# Fitting a nanobody to a sorbitol-specific IIA protein

The surface covered by this nanobody combined a patch of hydrophobic and aromatic side chains with polar helices and a charged loop. It belonged to the glucitol/sorbitol-specific IIA component of the phosphotransferase system (PTS) from Negativicutes. All structures here were computer models, and all binding outcomes were predicted from them rather than measured.

The target sequence: MIIVKYRVAFTAIGDFALQLLQTRGSLIIFDKDVPYAYENMVLSHTKGDLKEDVAPGDTVLIAEREYTVARVGADANKNLRTHGHATLLFAESDDSEELRPGEILLTGARFPRIMVGDLLEIF

The starting nanobody: QLQLVESGGGLVQAGGSMRLSCAASGSISKDIMGWHRQAPGKQRELVAAIFDSAPSYDDSVKGRFTISRDNTKNTVYLQMNSLKVEDTAVYYCAREEFSGGGILYYWGQGTQVTVSS

Here is the predicted structure of the unmutated complex.
């Protein structure tokens, strides 16, 4: 039996969020009440309940695309539990670049194509 | 040890314009940078933010304020047009980090903007 650590649905896509994915390889996610001036940069999602800490080796499914967690920043799990907040970094392979505390490094071949209603799931 | 130094504030009449600058002591090219303001007796509030070339604005300033950046000079700008008395505040430049259960801010010292009627 596979245990789902986190399951949420995207509810809003900031006007620049997907552009920033293409240019910077990053997505910022929140479950609520992001300040208005940041709304254009983030993806909003439903409130989730993180059952276990996200850890290296976990699988992340985003809009039906699979990614592997390579590294987890020191505050990422706290941020997910508090406001559903994370900065997801996408790379083809794990590099040695330092993570900021709220960042989660994901490896996979392609960026996700996200629409409102799509799921983010962590196993 | 990023240091942020704001400049460009001062006194201006309503309807006027002013440009604020924020000089960073190091590279900010990978950072979300923002301008916040704090009016007397009020909480500090986010006015505008920029990530890469993608700007975002509080509704109260949309169409009047423009945030921009010059990464070769490690500088962020806030062009403020059609200023109103309610824009009077100390303006702070910030590097923004989404961490610690929310958004963490690394602040400059602030620059006063006073809009007279």
């Amino acid at each position: 039996m596979i245990i789902v650590k986190y399951r949420v649905a995207f509810t809003a896509i900031g006007d620049f969020a997907l552009q920033l994915l293409q240019t910077r390889g990053s997505l910022i996610i929140f479950d609520k009440d992001v300040p208005y001036a940041y709304e254009n940069m983030v993806l909003s999602h439903t409130k989730g309940d993180l059952k276990e800490d996200v850890a290296p080796g976990d699988t992340v499914l985003i809009a039906e695309r699979e990614y592997t967690v390579a590294r987890v920043g020191a505050d990422a799990n706290k941020n997910l539990r508090t406001h559903g907040h994370a900065t997801l970094l996408f790379a083809e392979s794990d590099d040695s670049e330092e993570l900021r505390p709220g960042e989660i490094l994901l490896t996979g071949a392609r960026f996700p194509r996200i629409m409102v209603g799509d799921l983010l799931e962590i196993f | 040890q990023l240091q942020l130094v704001e400049s460009g504030g001062g006194l201006v009449q309503a309807g006027g314009s002013m440009r604020l600058s924020c000089a960073a002591s190091g590279s900010i090219s990978k950072d979300i940078m923002g301008w916040h303001r704090q009016a007397p007796g009020k909480q500090r509030e986010l006015v505008a933010a920029i990530f890469d070339s993608a700007p975002s604005y509080d509704d109260s300033v949309k169409g009047r304020f423009t945030i921009s950046r010059d990464n070769t000079k490690n500088t962020v700008y806030l062009q403020m047009n059609s200023l109103k008395v309610e824009d009077t505040a100390v303006y702070y430049c910030a590097r923004e980090e989404f961490s610690g259960g929310g958004i963490l801010y690394y602040w400059g010292q602030g620059t006063q903007v006073t809009v007279s009627s």

Numbering is sequential along each chain, not by an antibody scheme. At the start, the binder's first loop, CDR1, formed salt bridges with target Glu97 and Arg100. CDR2 covered target Phe16, Leu20, Arg24 and Met41, while CDR3 reached from target Tyr38 to Asn79 and His83. Each mutant was built from the best binder so far, the current lead, and compared with it.

## Glycine 101 to arginine

Arginine at this CDR3 position was predicted to be harmful. The glycine backbone had hydrogen-bonded to target Asn79 and His83, and the mutant could not be placed reliably. A long, positive side chain may have been unwelcome beside a helix that also carried target Lys78. The starting design remained the lead.

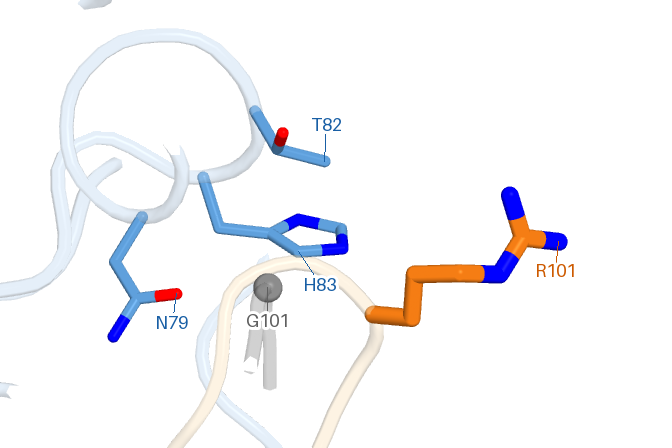
Glycine 101 to arginine, with the old residue gray, the new one orange, and target Asn79, Thr82 and His83 blue. Only one of the repeated predictions is pictured each time, with dashes for its possible hydrogen bonds; only those that persist from model to model count as bonds in the text.

## Isoleucine 32 to methionine, glutamate 97 to leucine, glycine 101 to histidine

This mutant was a poorer predicted binder and was dropped. Binder Ile32 and Glu97 had only grazed the target, so disturbing the hydrogen bonds of Gly101 was one possible cause. The new complex was too uncertain to show which mutation mattered.

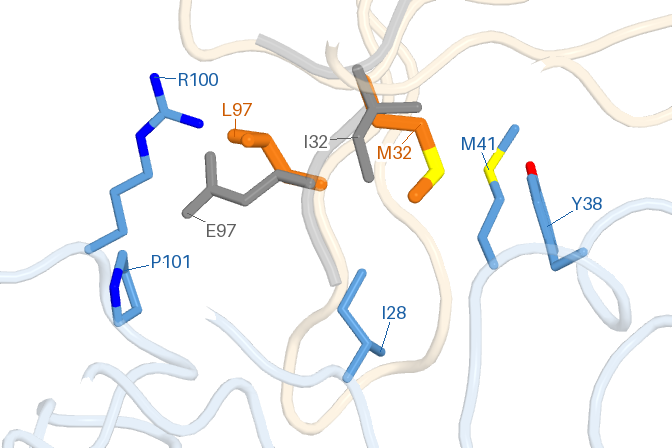
Isoleucine 32 to methionine and glutamate 97 to leucine, with target Ile28, Tyr38, Met41, Arg100 and Pro101.

## Aspartate 52 to leucine, aspartate 58 to glycine, serine 99 to proline

Together these mutations were computed to be unfavorable, and the lead stood. Binder Asp52 had formed a salt bridge with target Arg24, and binder Ser99 had hydrogen-bonded to target Asp75 and the Gly102 backbone. Binder Asp58 was peripheral. Leucine and proline side chains cannot make those polar bonds, though no dependable model emerged to confirm that explanation.

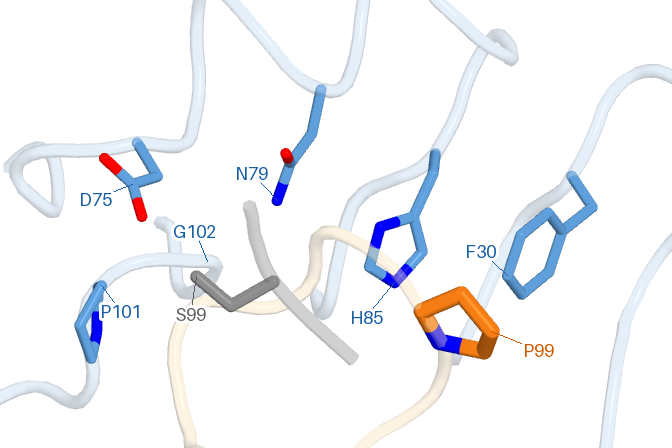
Serine 99 to proline, laid onto the earlier design's pose, with target Asp75, Asn79, His85 and Gly102.

## Aspartate 58 to tryptophan, serine 99 to leucine, glycine 101 to lysine

The result was a far poorer predicted binder, also discarded. It lost the hydrogen-bonding hydroxyl of Ser99, gained bulk at position 58, and again carried a positive charge at 101. Any of these could have contributed, and its position on the target remained unresolved.

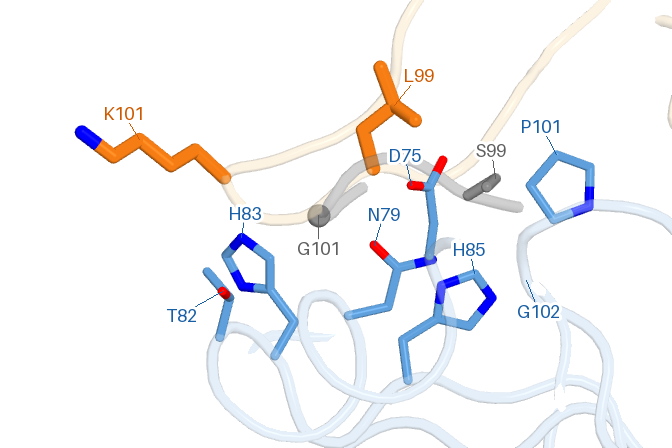
Serine 99 to leucine and glycine 101 to lysine, with target Asp75, Asn79, Thr82 and His83.

## Phenylalanine 51 to leucine, serine 99 to threonine, glycine 101 to glutamate

This combination was predicted to be helpful and became the current lead. Binder Leu51 lay against target Leu20, Arg24 and Met41, as phenylalanine had. Thr99 gave up the serine's hydrogen bonds, and Glu101 traded the glycine's backbone bonds for contact with target Thr82. Elsewhere, target Arg24 lost its hydrogen bond to binder Ser29 and its salt bridge to binder Asp52.

With so much lost, the contacts did not explain the gain. Leucine may have fitted better, or glutamate may have suited nearby target Lys78. Position 101 evidently did not require glycine.

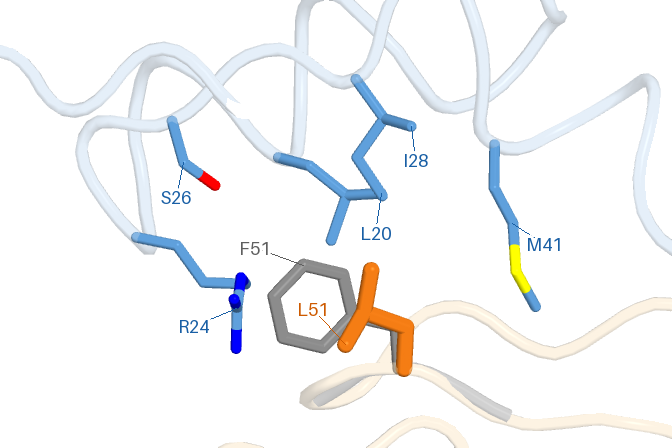
Phenylalanine 51 to leucine, with target Leu20, Arg24, Ile28 and Met41.

## Aspartate 52 to valine, phenylalanine 98 to lysine

The pair was computed to be strongly unfavorable and was not kept. Binder Phe98 had nestled among target Ile28, Phe30, Tyr38, Val42 and His85, a largely nonpolar pocket where a charge would probably be costly. Valine also removed the side chain that hydrogen-bonded to target Thr23. No trustworthy arrangement was found for the mutant.

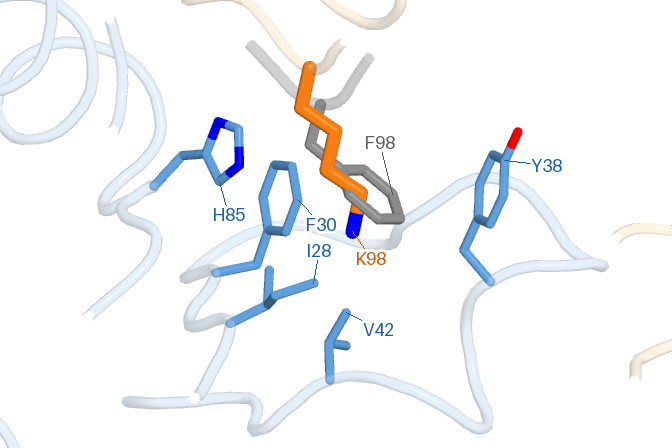
Phenylalanine 98 to lysine, with target Ile28, Phe30, Tyr38, Val42 and His85.

## Lysine 30 to arginine, proline 55 to threonine

These mutations gave a better predicted binder, and both were carried forward. Binder Lys30 had paired with target Glu97. Arginine instead formed a salt bridge with target Glu103 and hydrogen-bonded to the target's Glu98 backbone and Arg24, despite lying near the like-charged target Arg100.

Binder Thr55 exchanged proline's contact with target Phe16 for a backbone hydrogen bond to target Asn40, and binder Ser53 gained a bond to target Gln19. The richer polar network plausibly helped, but neither mutation was tested alone.

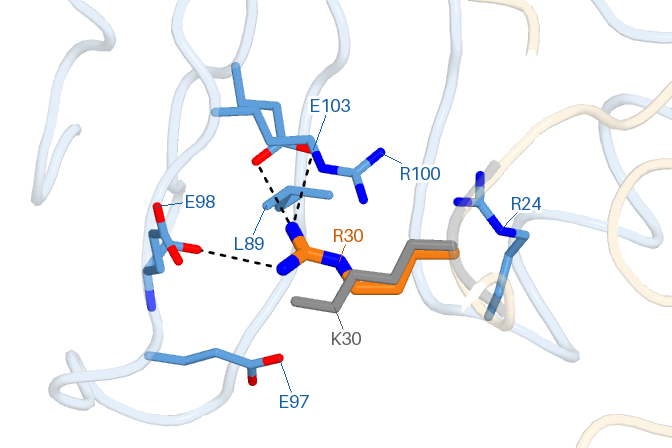
Lysine 30 to arginine, with target Arg24, Glu97, Glu98, Arg100 and Glu103.

## Arginine 95 to glycine

Glycine here was predicted to be harmful, so arginine stayed. Binder Arg95 had sat near target Arg100, an apparent repulsion, while glycine made no lasting contact. The interface did not account for this result; perhaps arginine supported the shape of CDR3.

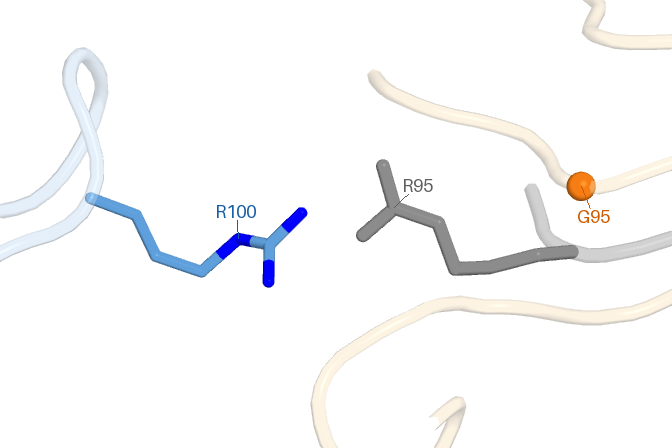
Arginine 95 to glycine, with target Arg100.

## Alanine 54 to tyrosine

This CDR2 mutation was computed to be unfavorable and was set aside. Alanine had rested on target Phe16 and Leu20. Tyrosine kept Phe16, left Leu20, and reached target Met41 and Asn40, hydrogen-bonding to the latter. Binder Asp52 regained its salt bridge, but binder Arg30 and Thr55 lost their backbone bonds to target Arg24 and Asn40, and binder Arg69 approached the like-charged Arg24. The large ring seemed to have shifted the surrounding interface.

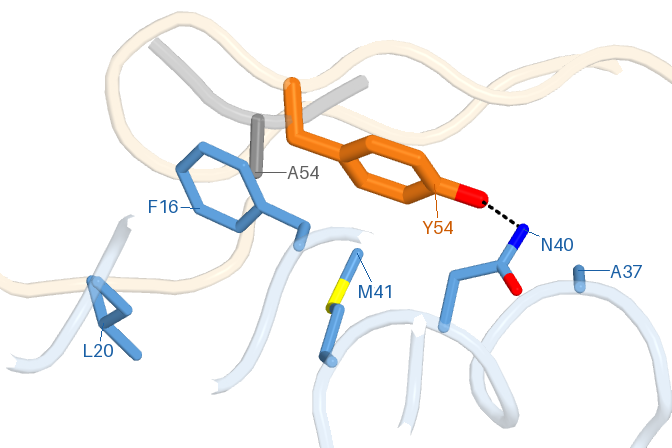
Alanine 54 to tyrosine, with target Phe16, Leu20, Asn40 and Met41.

## Arginine 30 to lysine, alanine 54 to glycine, threonine 99 to serine

A poorer predicted binder came of this set, leaving the lead unchanged. Binder Lys30 contacted target Arg24 and Arg100 but lacked arginine's links to Glu98 and Glu103. Gly54 only brushed the hydrophobic patch, and position 99 made light contact either way. The losses at 30 and 54 were the likelier causes.

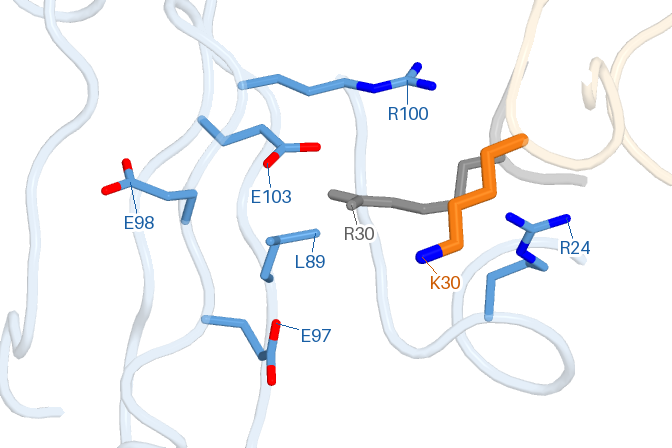
Arginine 30 to lysine, with target Arg24, Glu98, Arg100 and Glu103.

## Serine 53 to threonine

Threonine was predicted to be harmless, with no clear advantage. Both residues hydrogen-bonded to target Gln19, suggesting that the extra methyl group mattered little. The current lead kept serine.

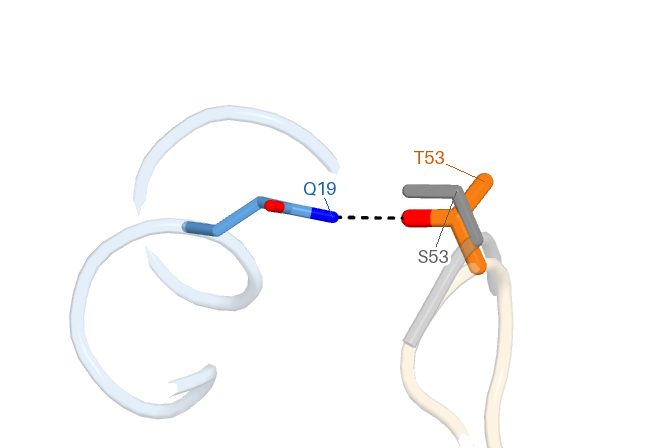
Serine 53 to threonine, with target Gln19.

## Leucine 51 to valine

This mutation was predicted to be very harmful, and leucine was retained. It had spanned target Leu20, Arg24 and Met41, whereas the valine mutant found no convincing placement. Valine is shorter and branches next to the backbone, so it probably could not fill the same space.

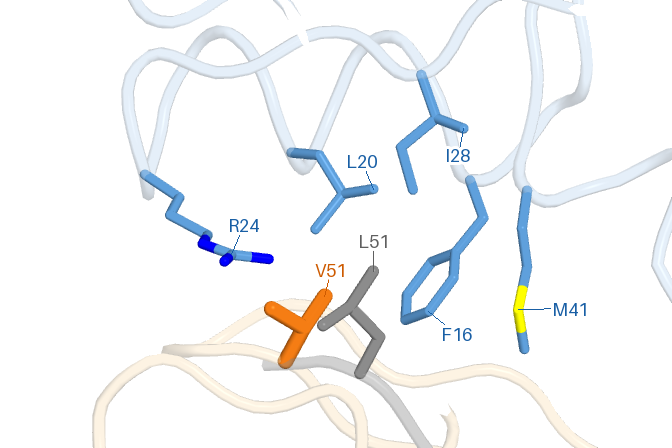
Leucine 51 to valine, with target Phe16, Leu20, Arg24 and Met41.

## Serine 53 to lysine, serine 56 to alanine, phenylalanine 98 to tyrosine

The mutant was a much poorer predicted binder and went no further. The serines' hydrogen bonds to target Gln19 and the Ala37 backbone disappeared. Binder Tyr98 still met target Ile28, Phe30 and His85, but no longer Tyr38 or Val42. Its hydroxyl may have suited the pocket badly, though that effect could not be separated from the lost bonds.

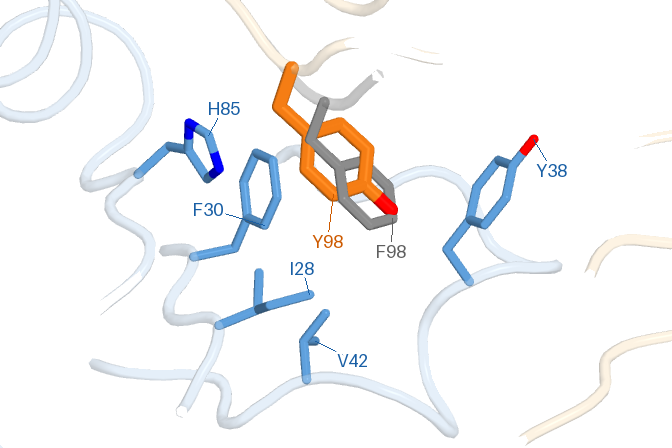
Phenylalanine 98 to tyrosine, with target Ile28, Phe30, Tyr38, Val42 and His85.

## Alanine 54 to leucine

Leucine at this position was computed to be highly unfavorable, so alanine remained. Its fit against target Phe16 and Leu20 gave way to an uncertain complex. Taken with the tyrosine mutant, this suggested limited room, even for a hydrophobic side chain.

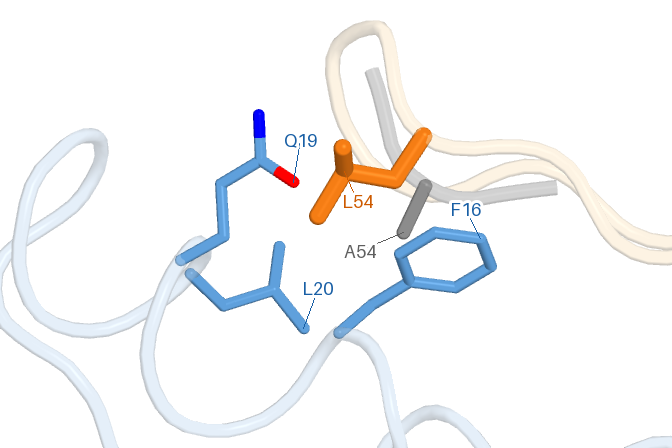
Alanine 54 to leucine, with target Phe16, Gln19 and Leu20.

## Glycine 100 to alanine

Adding a methyl group in CDR3 was computed to be favorable, and this mutant became the current lead. The glycine backbone had hydrogen-bonded to target Asn79, Thr82 and His83. Alanine kept the bonds to Asn79 and His83 while settling against target Lys78 and Thr82. The added packing, and perhaps a less flexible loop, could explain the gain.

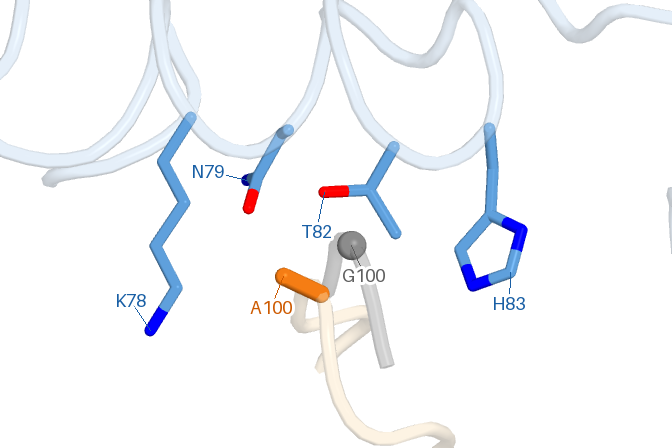
Glycine 100 to alanine, with target Lys78, Asn79, Thr82 and His83.

## Leucine 51 to isoleucine, phenylalanine 98 to glycine

These mutations were predicted to be severely harmful and were dropped. Glycine removed the ring that had lain against target Phe30, Pro35, Tyr38 and His85, while isoleucine changed the shape presented to target Leu20, Arg24 and Met41. The complex was poorly defined, possibly because both hydrophobic anchors were disturbed.

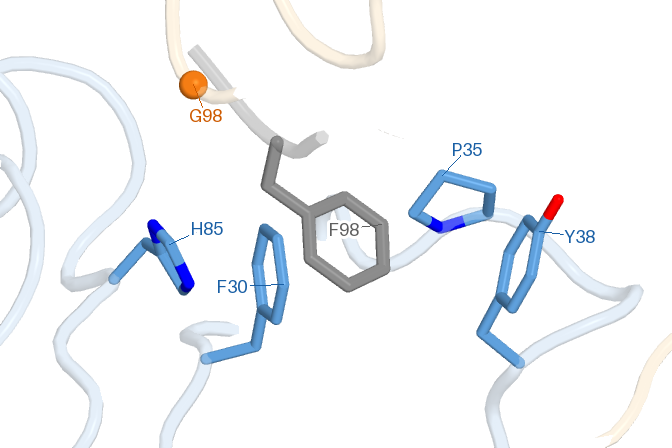
Phenylalanine 98 to glycine, laid onto the earlier design's pose, with target Phe30, Pro35, Tyr38 and His85.

## Isoleucine 50 to tyrosine, phenylalanine 98 to glutamine

This pair made a far poorer predicted binder, and the lead held. Binder Ile50 had only skimmed target Met41, whereas Phe98 had occupied the aromatic pocket. Polar glutamine was probably a weak substitute there, but without a reliable model, tyrosine could not be ruled out as a cause.

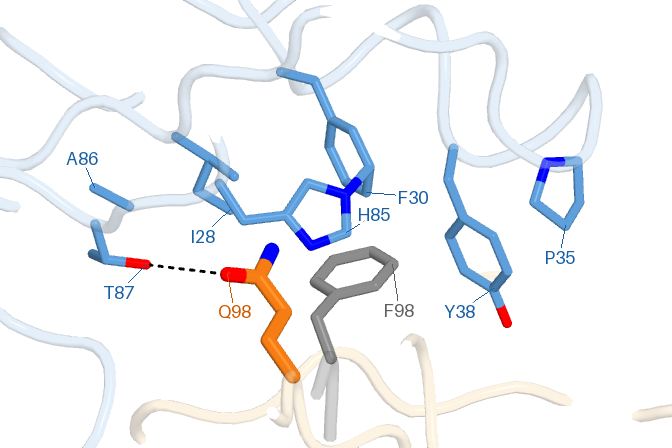
Phenylalanine 98 to glutamine, with target Ile28, Phe30, Pro35, Tyr38 and His85.

## The final design and what the predictions favored

The best design overall was the lead that acquired glycine 100 to alanine. It also carried lysine 30 to arginine, phenylalanine 51 to leucine, proline 55 to threonine, serine 99 to threonine and glycine 101 to glutamate. It was a far better predicted binder than the start, with an interface modeled at moderate confidence.

The final sequence: QLQLVESGGGLVQAGGSMRLSCAASGSISRDIMGWHRQAPGKQRELVAAILDSATSYDDSVKGRFTISRDNTKNTVYLQMNSLKVEDTAVYYCAREEFTAEGILYYWGQGTQVTVSS

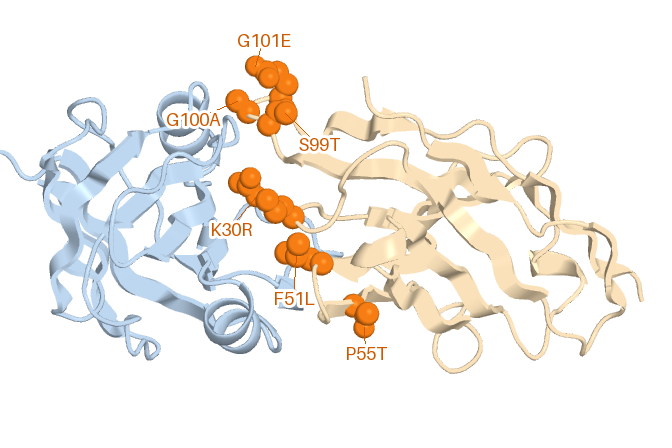
The final complex, with the target pale blue, the binder pale orange, and side chains that differ from the start as orange spheres.

The predictions favored hydrophobic anchors of particular shapes: binder Leu51 against target Leu20, Arg24 and Met41, and binder Phe98 among target Phe30, Pro35, Tyr38 and His85. Every mutant lacking Phe98 fared far worse, although each carried other mutations too. Alanine suited binder position 54, on target Phe16 and Leu20, and position 100, beside target Lys78 and Thr82.

Around these, the favored design matched charges: binder Arg30 with target Glu103, binder Asp31 with target Arg100, and binder Glu101 with target Lys78. Binder Asp52, Ser53, Thr55, Ser56 and Glu96 hydrogen-bonded to target Thr23, Gln19, Asn40, Ala37 and Tyr38, respectively, and threonine served about as well at 53.

The predictions argued against valine at binder position 51, bulk at 54, glycine at 95 and a positive charge at 101. They favored keeping the phenylalanine at 98 and adding packing in small steps that left the surrounding polar network largely intact.